A nanobody against a Reinekea phosphatase

The starting design is a nanobody that sits against helices and loops of its target, a TIGR01244 family phosphatase from Reinekea, using its framework along with the CDR2 and CDR3 loops. All structures and changes in binding described here are predictions, not measurements.

Target sequence: MSWTQIADNYFVSPQITLADVEEASRQGFDTIICNRPDAEDPGQPTFEEISAAATRAGMACIHIPMVNINISSAQVEALKPIVAEDKKVLAYCRSGRRSAVLFEATTQG

Starting nanobody: EVQLVESGGGVVQPGGSLRLSCVASRIIVRSNNIAWYRQTPGNQRDWLATILADGSVGYADSVKGRFTVSRDNAKNTVYLQMNSLRPEDTALYYCRDQTNRYWGQGTLVTVSS

Structure prediction before any mutation:
């Protein structure tokens, strides 16, 4: 597993697979956050594909796409209520870097 | 143990420029993610920018294009260059080692006519 814990209930990861979505459900994750825009690389699962798998596995799945590590106020505002719920979250992008930066920009650590 | 010391704050007119410094000890800035935040009274600290260990820099919308982060590895220092300053940029500015989760003491910037 390439999932990195960066807070008590917040994990970041490189691109996840459909099998990873099922594993996240087994590990008690509540929410998957996709920070990756569609069509960055060939063969990349779309947000719709990951979201459909998350729904089948009983998890929420939210798209907060980021093209780079510059952070808009819209991205912060989208993440704030999710973090405030203190549910177990798996966030991903290509490498996990964008996901980590957004989390740190949204929280005080 | 880790110390981050901000400096360079002061009073400046709208449209002016200011450069803040963050000097680190007991960490190597090149090996850590270092960020700038600012805080107005009664509010939480707002994230402004992060320089990652690999040198990539990300900015908040509110400062992108006006603020630039750089670092000088020989001086173990991260800089915040602030241009086109506005009254709403008035705040206490902090640097933070996001990797090890340490804060500096802050340096005050006042933008007023």
């Amino acid at each position: 597993m390439s999932w990195t814990q960066i807070a008590d209930n917040y994990f970041v990861s490189p691109q996840i697979t459909l099998a990873d979505v099922e594993e996240a459900s087994r590990q008690g994750f509540d929410t998957i956050i996709c920070n990756r825009p569609d069509a960055e690389d060939p063969g990349q699962p779309t947000f719709e594909e990951i979201s459909a798998a998350a729904t089948r596995a009983g998890m929420a799945c939210i798209h907060i796409p980021m093209v780079n590590i510059n952070i808009s106020s819209a991205q912060v505002e989208a993440l704030k209520p999710i973090v405030a719920e203190d549910k177990k979250v798996l966030a991903y992008c290509r490498s996990g870097r964008r996901s980590a930066v957004l989390f740190e920009a949204t929280t005080q650590g | 143990e880790v110390q981050l010391v901000e400096s360079g704050g002061g009073v400046v007119q709208p449209g002016g420029s200011l450069r803040l410094s963050c000097v680190a000890s007991r960490i190597i800035v090149r090996s850590n993610n270092i960020a700038w935040y600012r805080q107005t009274p009664g509010n939480q600290r707002d994230w402004l920018a992060t320089i990652l260990a690999d040198g990539s820099v990300g900015y908040a919308d509110s400062v992108k294009g006006r603020f630039t982060v750089s670092r000088d590895n020989a001086k173990n220092t991260v800089y915040l260059q602030m241009n086109s300053l506005r009254p709403e940029d008035t705040a206490l500015y902090y640097c933070r080692d996001q990797t090890n989760r340490y804060w500096g003491q802050g340096t005050l910037v006042t933008v007023s006519s």

Numbering runs sequentially along each chain, not by an antibody scheme. In the binder's CDR2, L52 rests on target I69, D54 forms a salt bridge with target R97, and S56 hydrogen bonds to that arginine. The backbone of binder Y59 bonds to target N70 and I71, while framework W47 lies against target I71 and A105. In CDR3, R96 and R101 pair with target E104.

The first step mutates the binder from S to G at position 56 and G to S at position 58. The variant ranks far worse than the start. It cannot be placed reliably on the target, so only the old contacts offer clues. Glycine lacks the hydroxyl that bonded to target R97, and serine may crowd a spot where G58 skimmed target I69 and N70. The start remains the current lead.

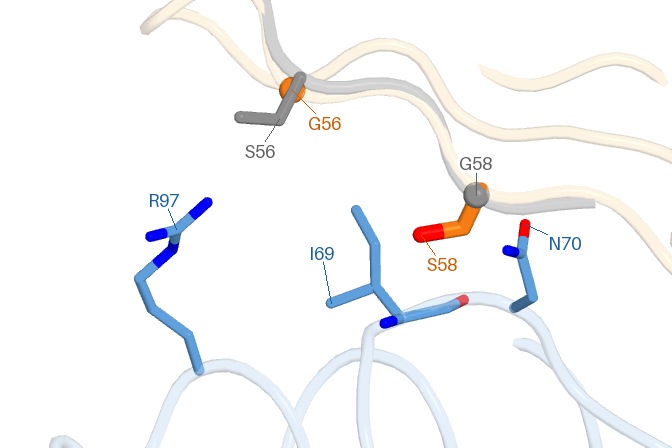
S to G at 56 and G to S at 58, overlaid on the earlier pose near target I69, N70 and R97, with old side chains gray, new ones orange and target residues blue. Only one of the repeated predictions is pictured each time, with dashes for its possible hydrogen bonds; the text follows the consensus of the predictions, so the two can differ.

Next come D to T at position 54 and Y to F at position 59, which are expected to reduce affinity greatly. No dependable complex emerges. Neutral threonine cannot keep the salt bridge to target R97. Binder Y59 bonded through its backbone, which phenylalanine retains, so the lost charge is the likelier cause, although neither mutation is tested alone.

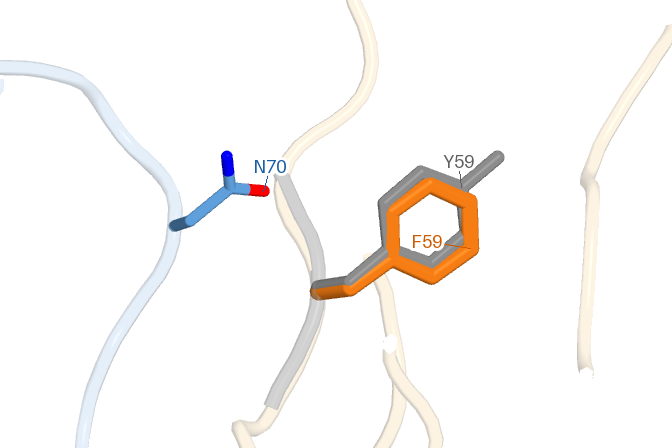
Y to F at 59, overlaid on the earlier pose beside target N70.

Step three combines L to I at position 52, Y to I at position 59 and R to L at position 96. It ranks far worse, and its placement is uncertain. Leucine cannot reproduce the salt bridge from R96 to target E104 or its hydrogen bond to the target Q108 backbone. The isoleucines, which branch close to the main chain, may also disturb the fit along target I69 to I71.

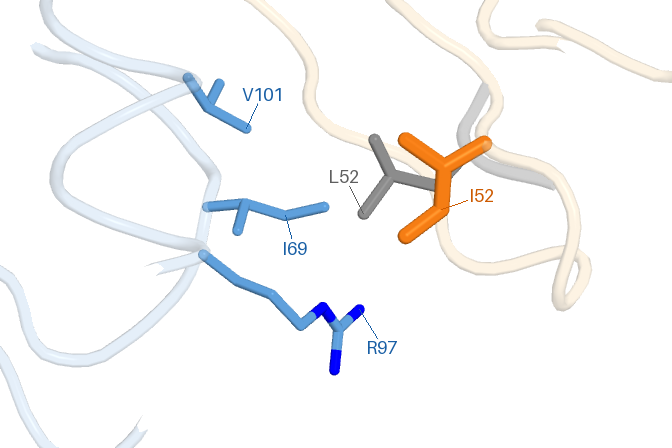
L to I at 52, overlaid on the earlier pose among target I69, R97 and V101.

With N to D at position 33 and Q to V at position 98, the design ranks better. Position 33, in CDR1, holds no steady contact before or after, valine leans on target E104 as glutamine did, and binder S56 loses its bond to target R97. These contacts do not explain the gain, though added negative charge might suit that arginine at a distance. Both mutations enter the current lead.

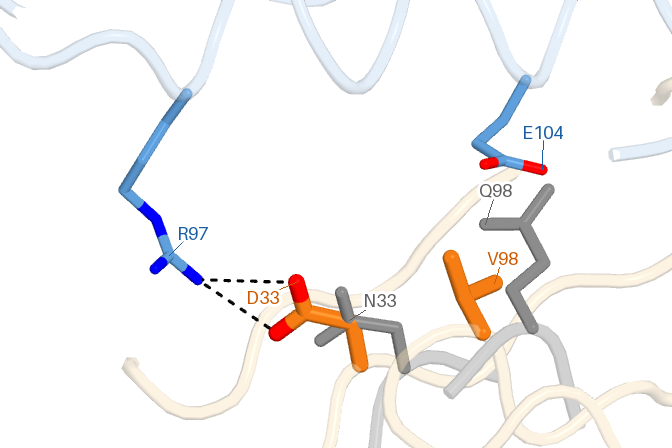
Q to V at 98 and N to D at 33, with target R97 and E104.

Step five, I to M at position 34 with S to E at position 56, is expected to enhance affinity. Neither residue at 34 engages the target steadily. Where serine only grazed target I69, glutamate lies against it, plausibly using the methylene groups of its longer side chain. That may contribute, even as binder R45 loses its packing against target Q108. Both mutations are carried forward.

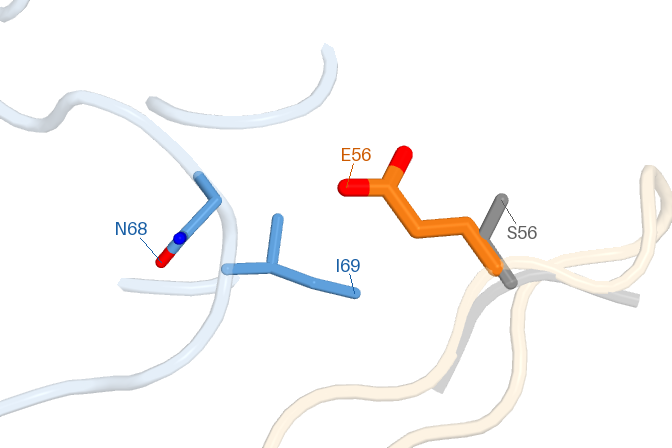
S to E at 56, beside target N68 and I69.

Changing E to I at position 56 and V to L at position 98 gives a variant that ranks worse. The new residues still meet target I69 and E104, respectively, and binder R96 gains a hydrogen bond to the target Q108 backbone, so the contacts leave the decline unexplained. Perhaps the glutamate's charge is useful near target R97, or leucine fits less neatly than valine. The current lead stands.

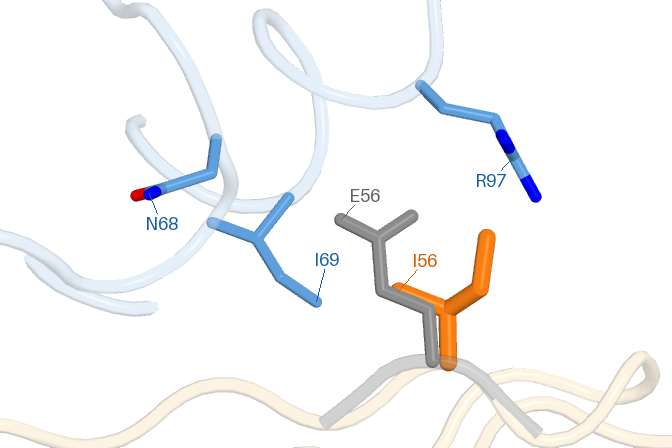
E to I at 56, with target N68, I69 and R97.

Step seven introduces A to S at position 53 and V to I at position 57, and ranks about the same. Both positions stay at the fringe, with 53 brushing target R97 and 57 brushing target I69 and N70. The backbone of binder R45 picks up a hydrogen bond to target Q108 without evident benefit. The variant is not adopted.

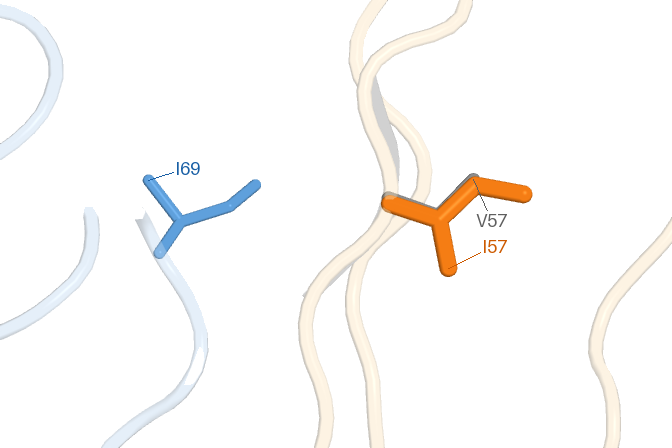
V to I at 57, near target I69.

Together, I to T at position 28, A to S at position 53 and R to G at position 101 are expected to enhance affinity. Position 28 has no lasting contact either way. The serine hydroxyl now hydrogen bonds to target R97, while glycine gives up the bond from R101 to the target I6 backbone. The same serine brought neither that bond nor a gain in the previous step, so the benefit may depend on its companions or come from them. This variant becomes the current lead.

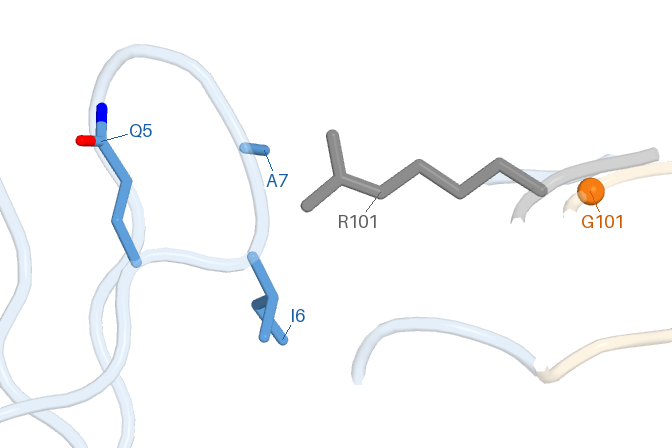
R to G at 101, with target Q5, I6 and A7.

Step nine makes E to G at position 56, V to I at position 57 and R to K at position 96. It ranks far worse and yields no trustworthy binding arrangement. Glycine removes the side chain that lay on target I69. Lysine keeps the positive charge but may be unable to engage target E104 and Q108 together, as arginine does with its broad guanidinium group. I57, tolerated earlier, is a less likely cause.

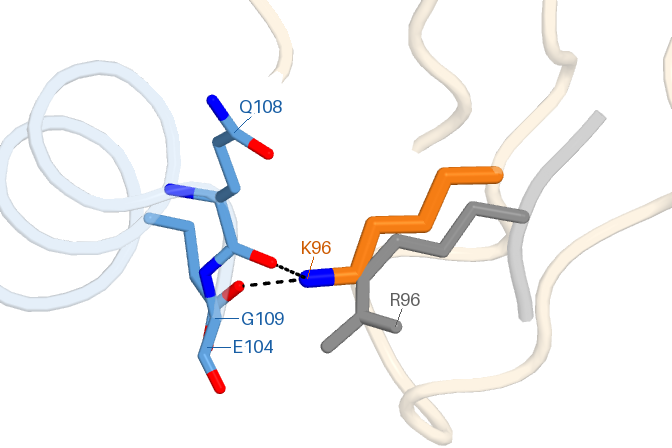
R to K at 96, with target E104, Q108 and G109.

The pair V to T at position 57 and V to I at position 98 is expected to reduce affinity. Position 57 remains marginal and 98 still meets target E104, but binder Y37 no longer rests against target Q108. Both isoleucine and leucine at 98 have now appeared in poorer variants, suggesting that valine's smaller size fits better, though each came with another mutation.

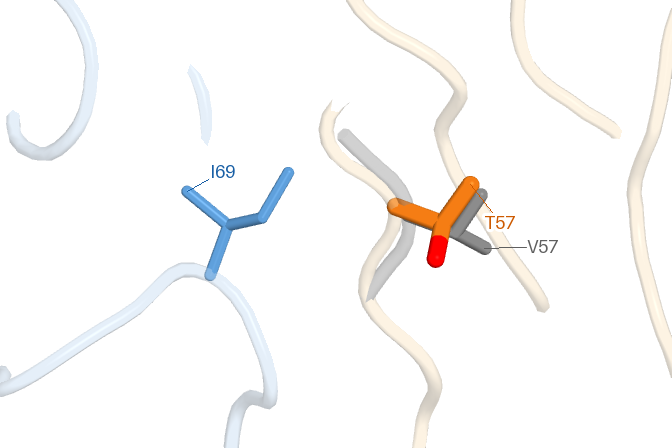
V to T at 57, near target I69.

In step eleven, T to G at position 50, S to T at position 53 and G to F at position 58 rank far worse as a set. The complex is too uncertain to read. A phenyl ring may not fit where G58 approached target I69 and N70. Glycine at 50 also removes light contact with target I69 and V101, and threonine might misalign the hydroxyl offered to target R97.

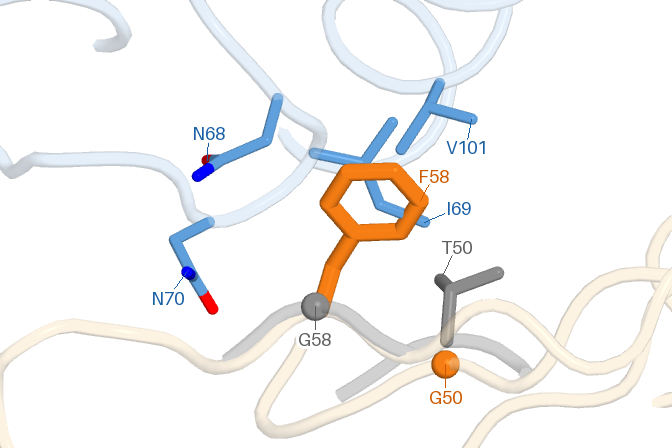
G to F at 58 and T to G at 50, overlaid on the earlier pose with target N68, I69, N70 and V101.

Mutating D to I at position 54 and R to T at position 96 is expected to reduce affinity sharply. The binder finds no convincing seat. The old residues formed salt bridges with target R97 and E104, respectively, and both replacements are uncharged, so lost charge pairing is a natural inference.

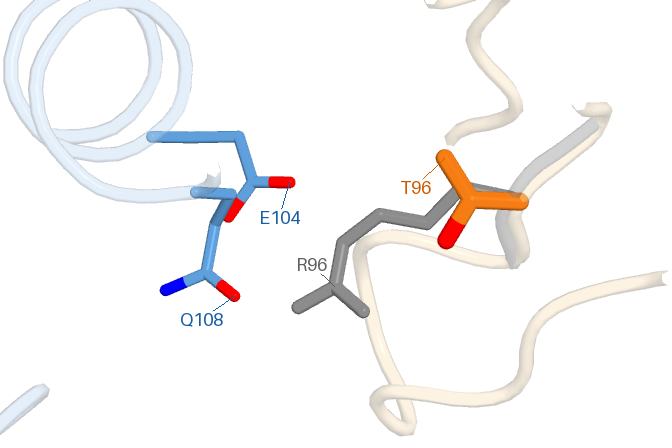
R to T at 96, overlaid on the earlier pose with target E104 and Q108.

Step thirteen brings S to A at position 53, D to Y at position 54 and R to W at position 96. The result ranks far worse, with its position on the target unresolved. Alanine cannot hydrogen bond to target R97 as serine did, and the aromatic rings offer no countercharge to target R97 or E104. Bulk appears to be a poor substitute for these polar partners.

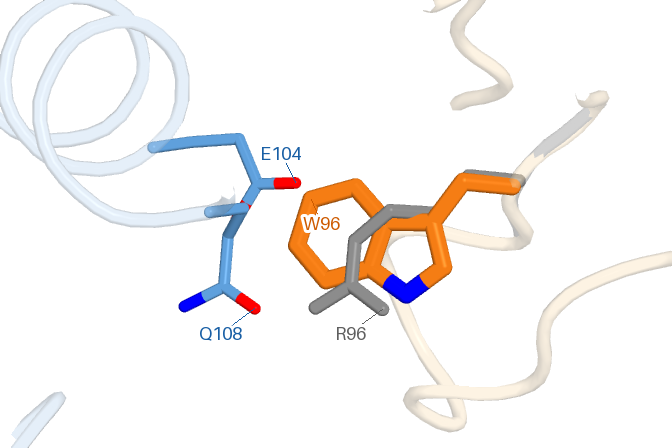
R to W at 96, overlaid on the earlier pose beside target E104 and Q108.

For G to V at position 58 with R to W at position 96, a large reduction in affinity is expected. No reliable geometry is found. Binder S53 and D54 are present this time, but apparently cannot make up for losing the arginine that held target E104 and Q108, for adding bulk beside target I69 and N70, or for both.

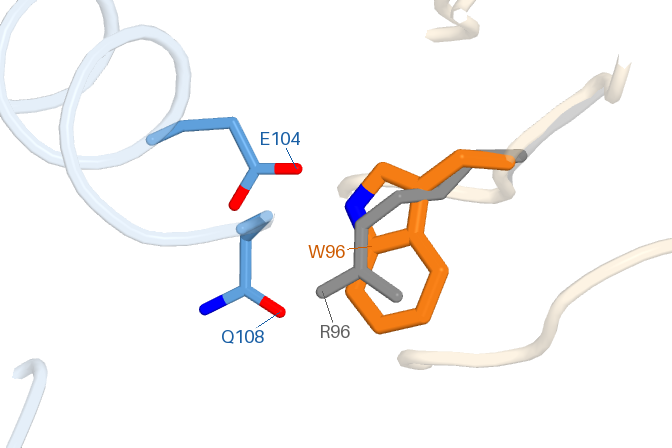
Target E104 and Q108 with R to W at 96, superimposed on the earlier pose.

Step fifteen changes L to W at position 52, S to Y at position 53 and Y to L at position 59. It ranks far worse, leaving no credible complex to inspect. In the current lead, L52 nestles against target I69 and R97, and S53 bonds to R97. Large rings at these neighboring positions could crowd that patch, while leucine at 59 might shift the backbone that pairs with target I71.

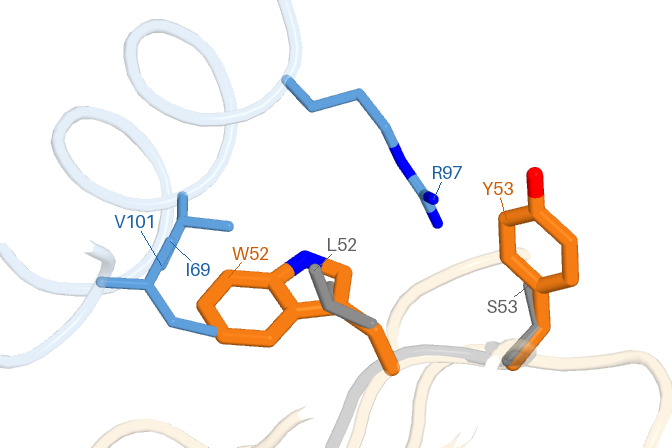
L to W at 52 and S to Y at 53, overlaid on the earlier pose with target I69, R97 and V101.

The combination of L to I at position 52, R to Y at position 96 and V to H at position 98 is expected to reduce affinity severely. How it would sit is unclear. Tyrosine cannot form the salt bridge to target E104, and histidine, mostly uncharged at neutral pH, is unlikely to take over. The altered branching at 52 may also fit target I69 less well.

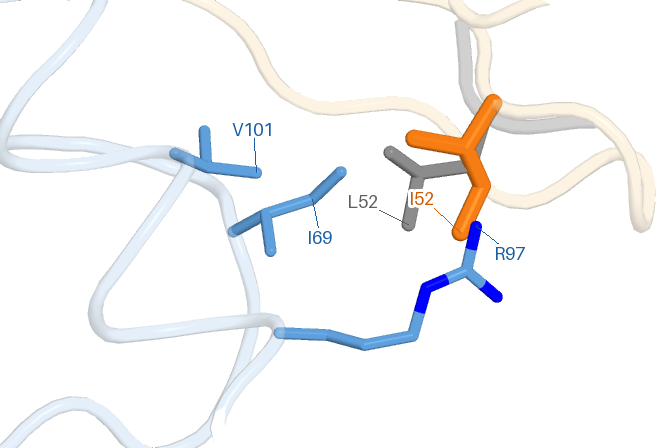
L to I at 52, superimposed on the earlier pose near target I69, R97 and V101.

Step seventeen tries S to W at position 53, E to P at position 56 and G to W at position 58, and ranks far worse. Here the binder adopts a different pose. Positions 53 and 56 lose their contacts with target R97 and I69, and W58 lies against target I6, A100 and E104. The original arrangement probably cannot accommodate these residues, and the new packing does not appear to compensate.

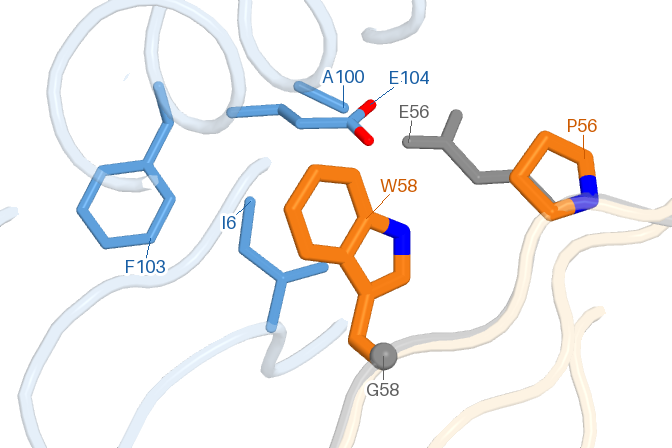
G to W at 58 and E to P at 56, with the old binder overlaid on the new pose near target I6, A100, F103 and E104.

The best design overall comes from step eight and ranks far better than the start. It carries T28, D33, M34, S53, E56, V98 and G101. In its confidently predicted interface, binder D33 forms a salt bridge with target R97, a contact not seen when that mutation first appeared.

Final nanobody: EVQLVESGGGVVQPGGSLRLSCVASRITVRSNDMAWYRQTPGNQRDWLATILSDGEVGYADSVKGRFTVSRDNAKNTVYLQMNSLRPEDTALYYCRDVTNGYWGQGTLVTVSS

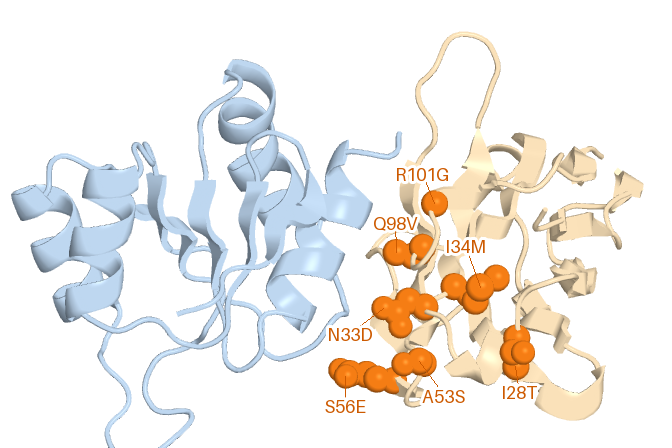
The whole final complex, with the target pale blue, the binder pale orange and side chains that differ from the start as orange spheres.

Because mutations always came in groups, the preferences of single positions are inferred. The predictions favor a binder that complements the charges of target R97 and E104. Around R97, that means acidic side chains at binder positions 33 and 54 and a small hydroxyl at 53. At E104, it means arginine at 96, which also engages target Q108, and a compact valine at 98. Arginine at 101 appears dispensable.

Along the target loop from I69 to I71, the favored binder rests L52 and E56 on I69, keeps glycine at 58 and preserves the backbone hydrogen bonds of Y59. Framework Y37, W47, D61, K64 and W103 add contacts, though none is varied. The predictions argue against replacing R96, even with lysine, removing the charge at 54, adding a side chain at 58, or crowding 52 and 53 with aromatic rings: every variant containing such a change ranks far worse.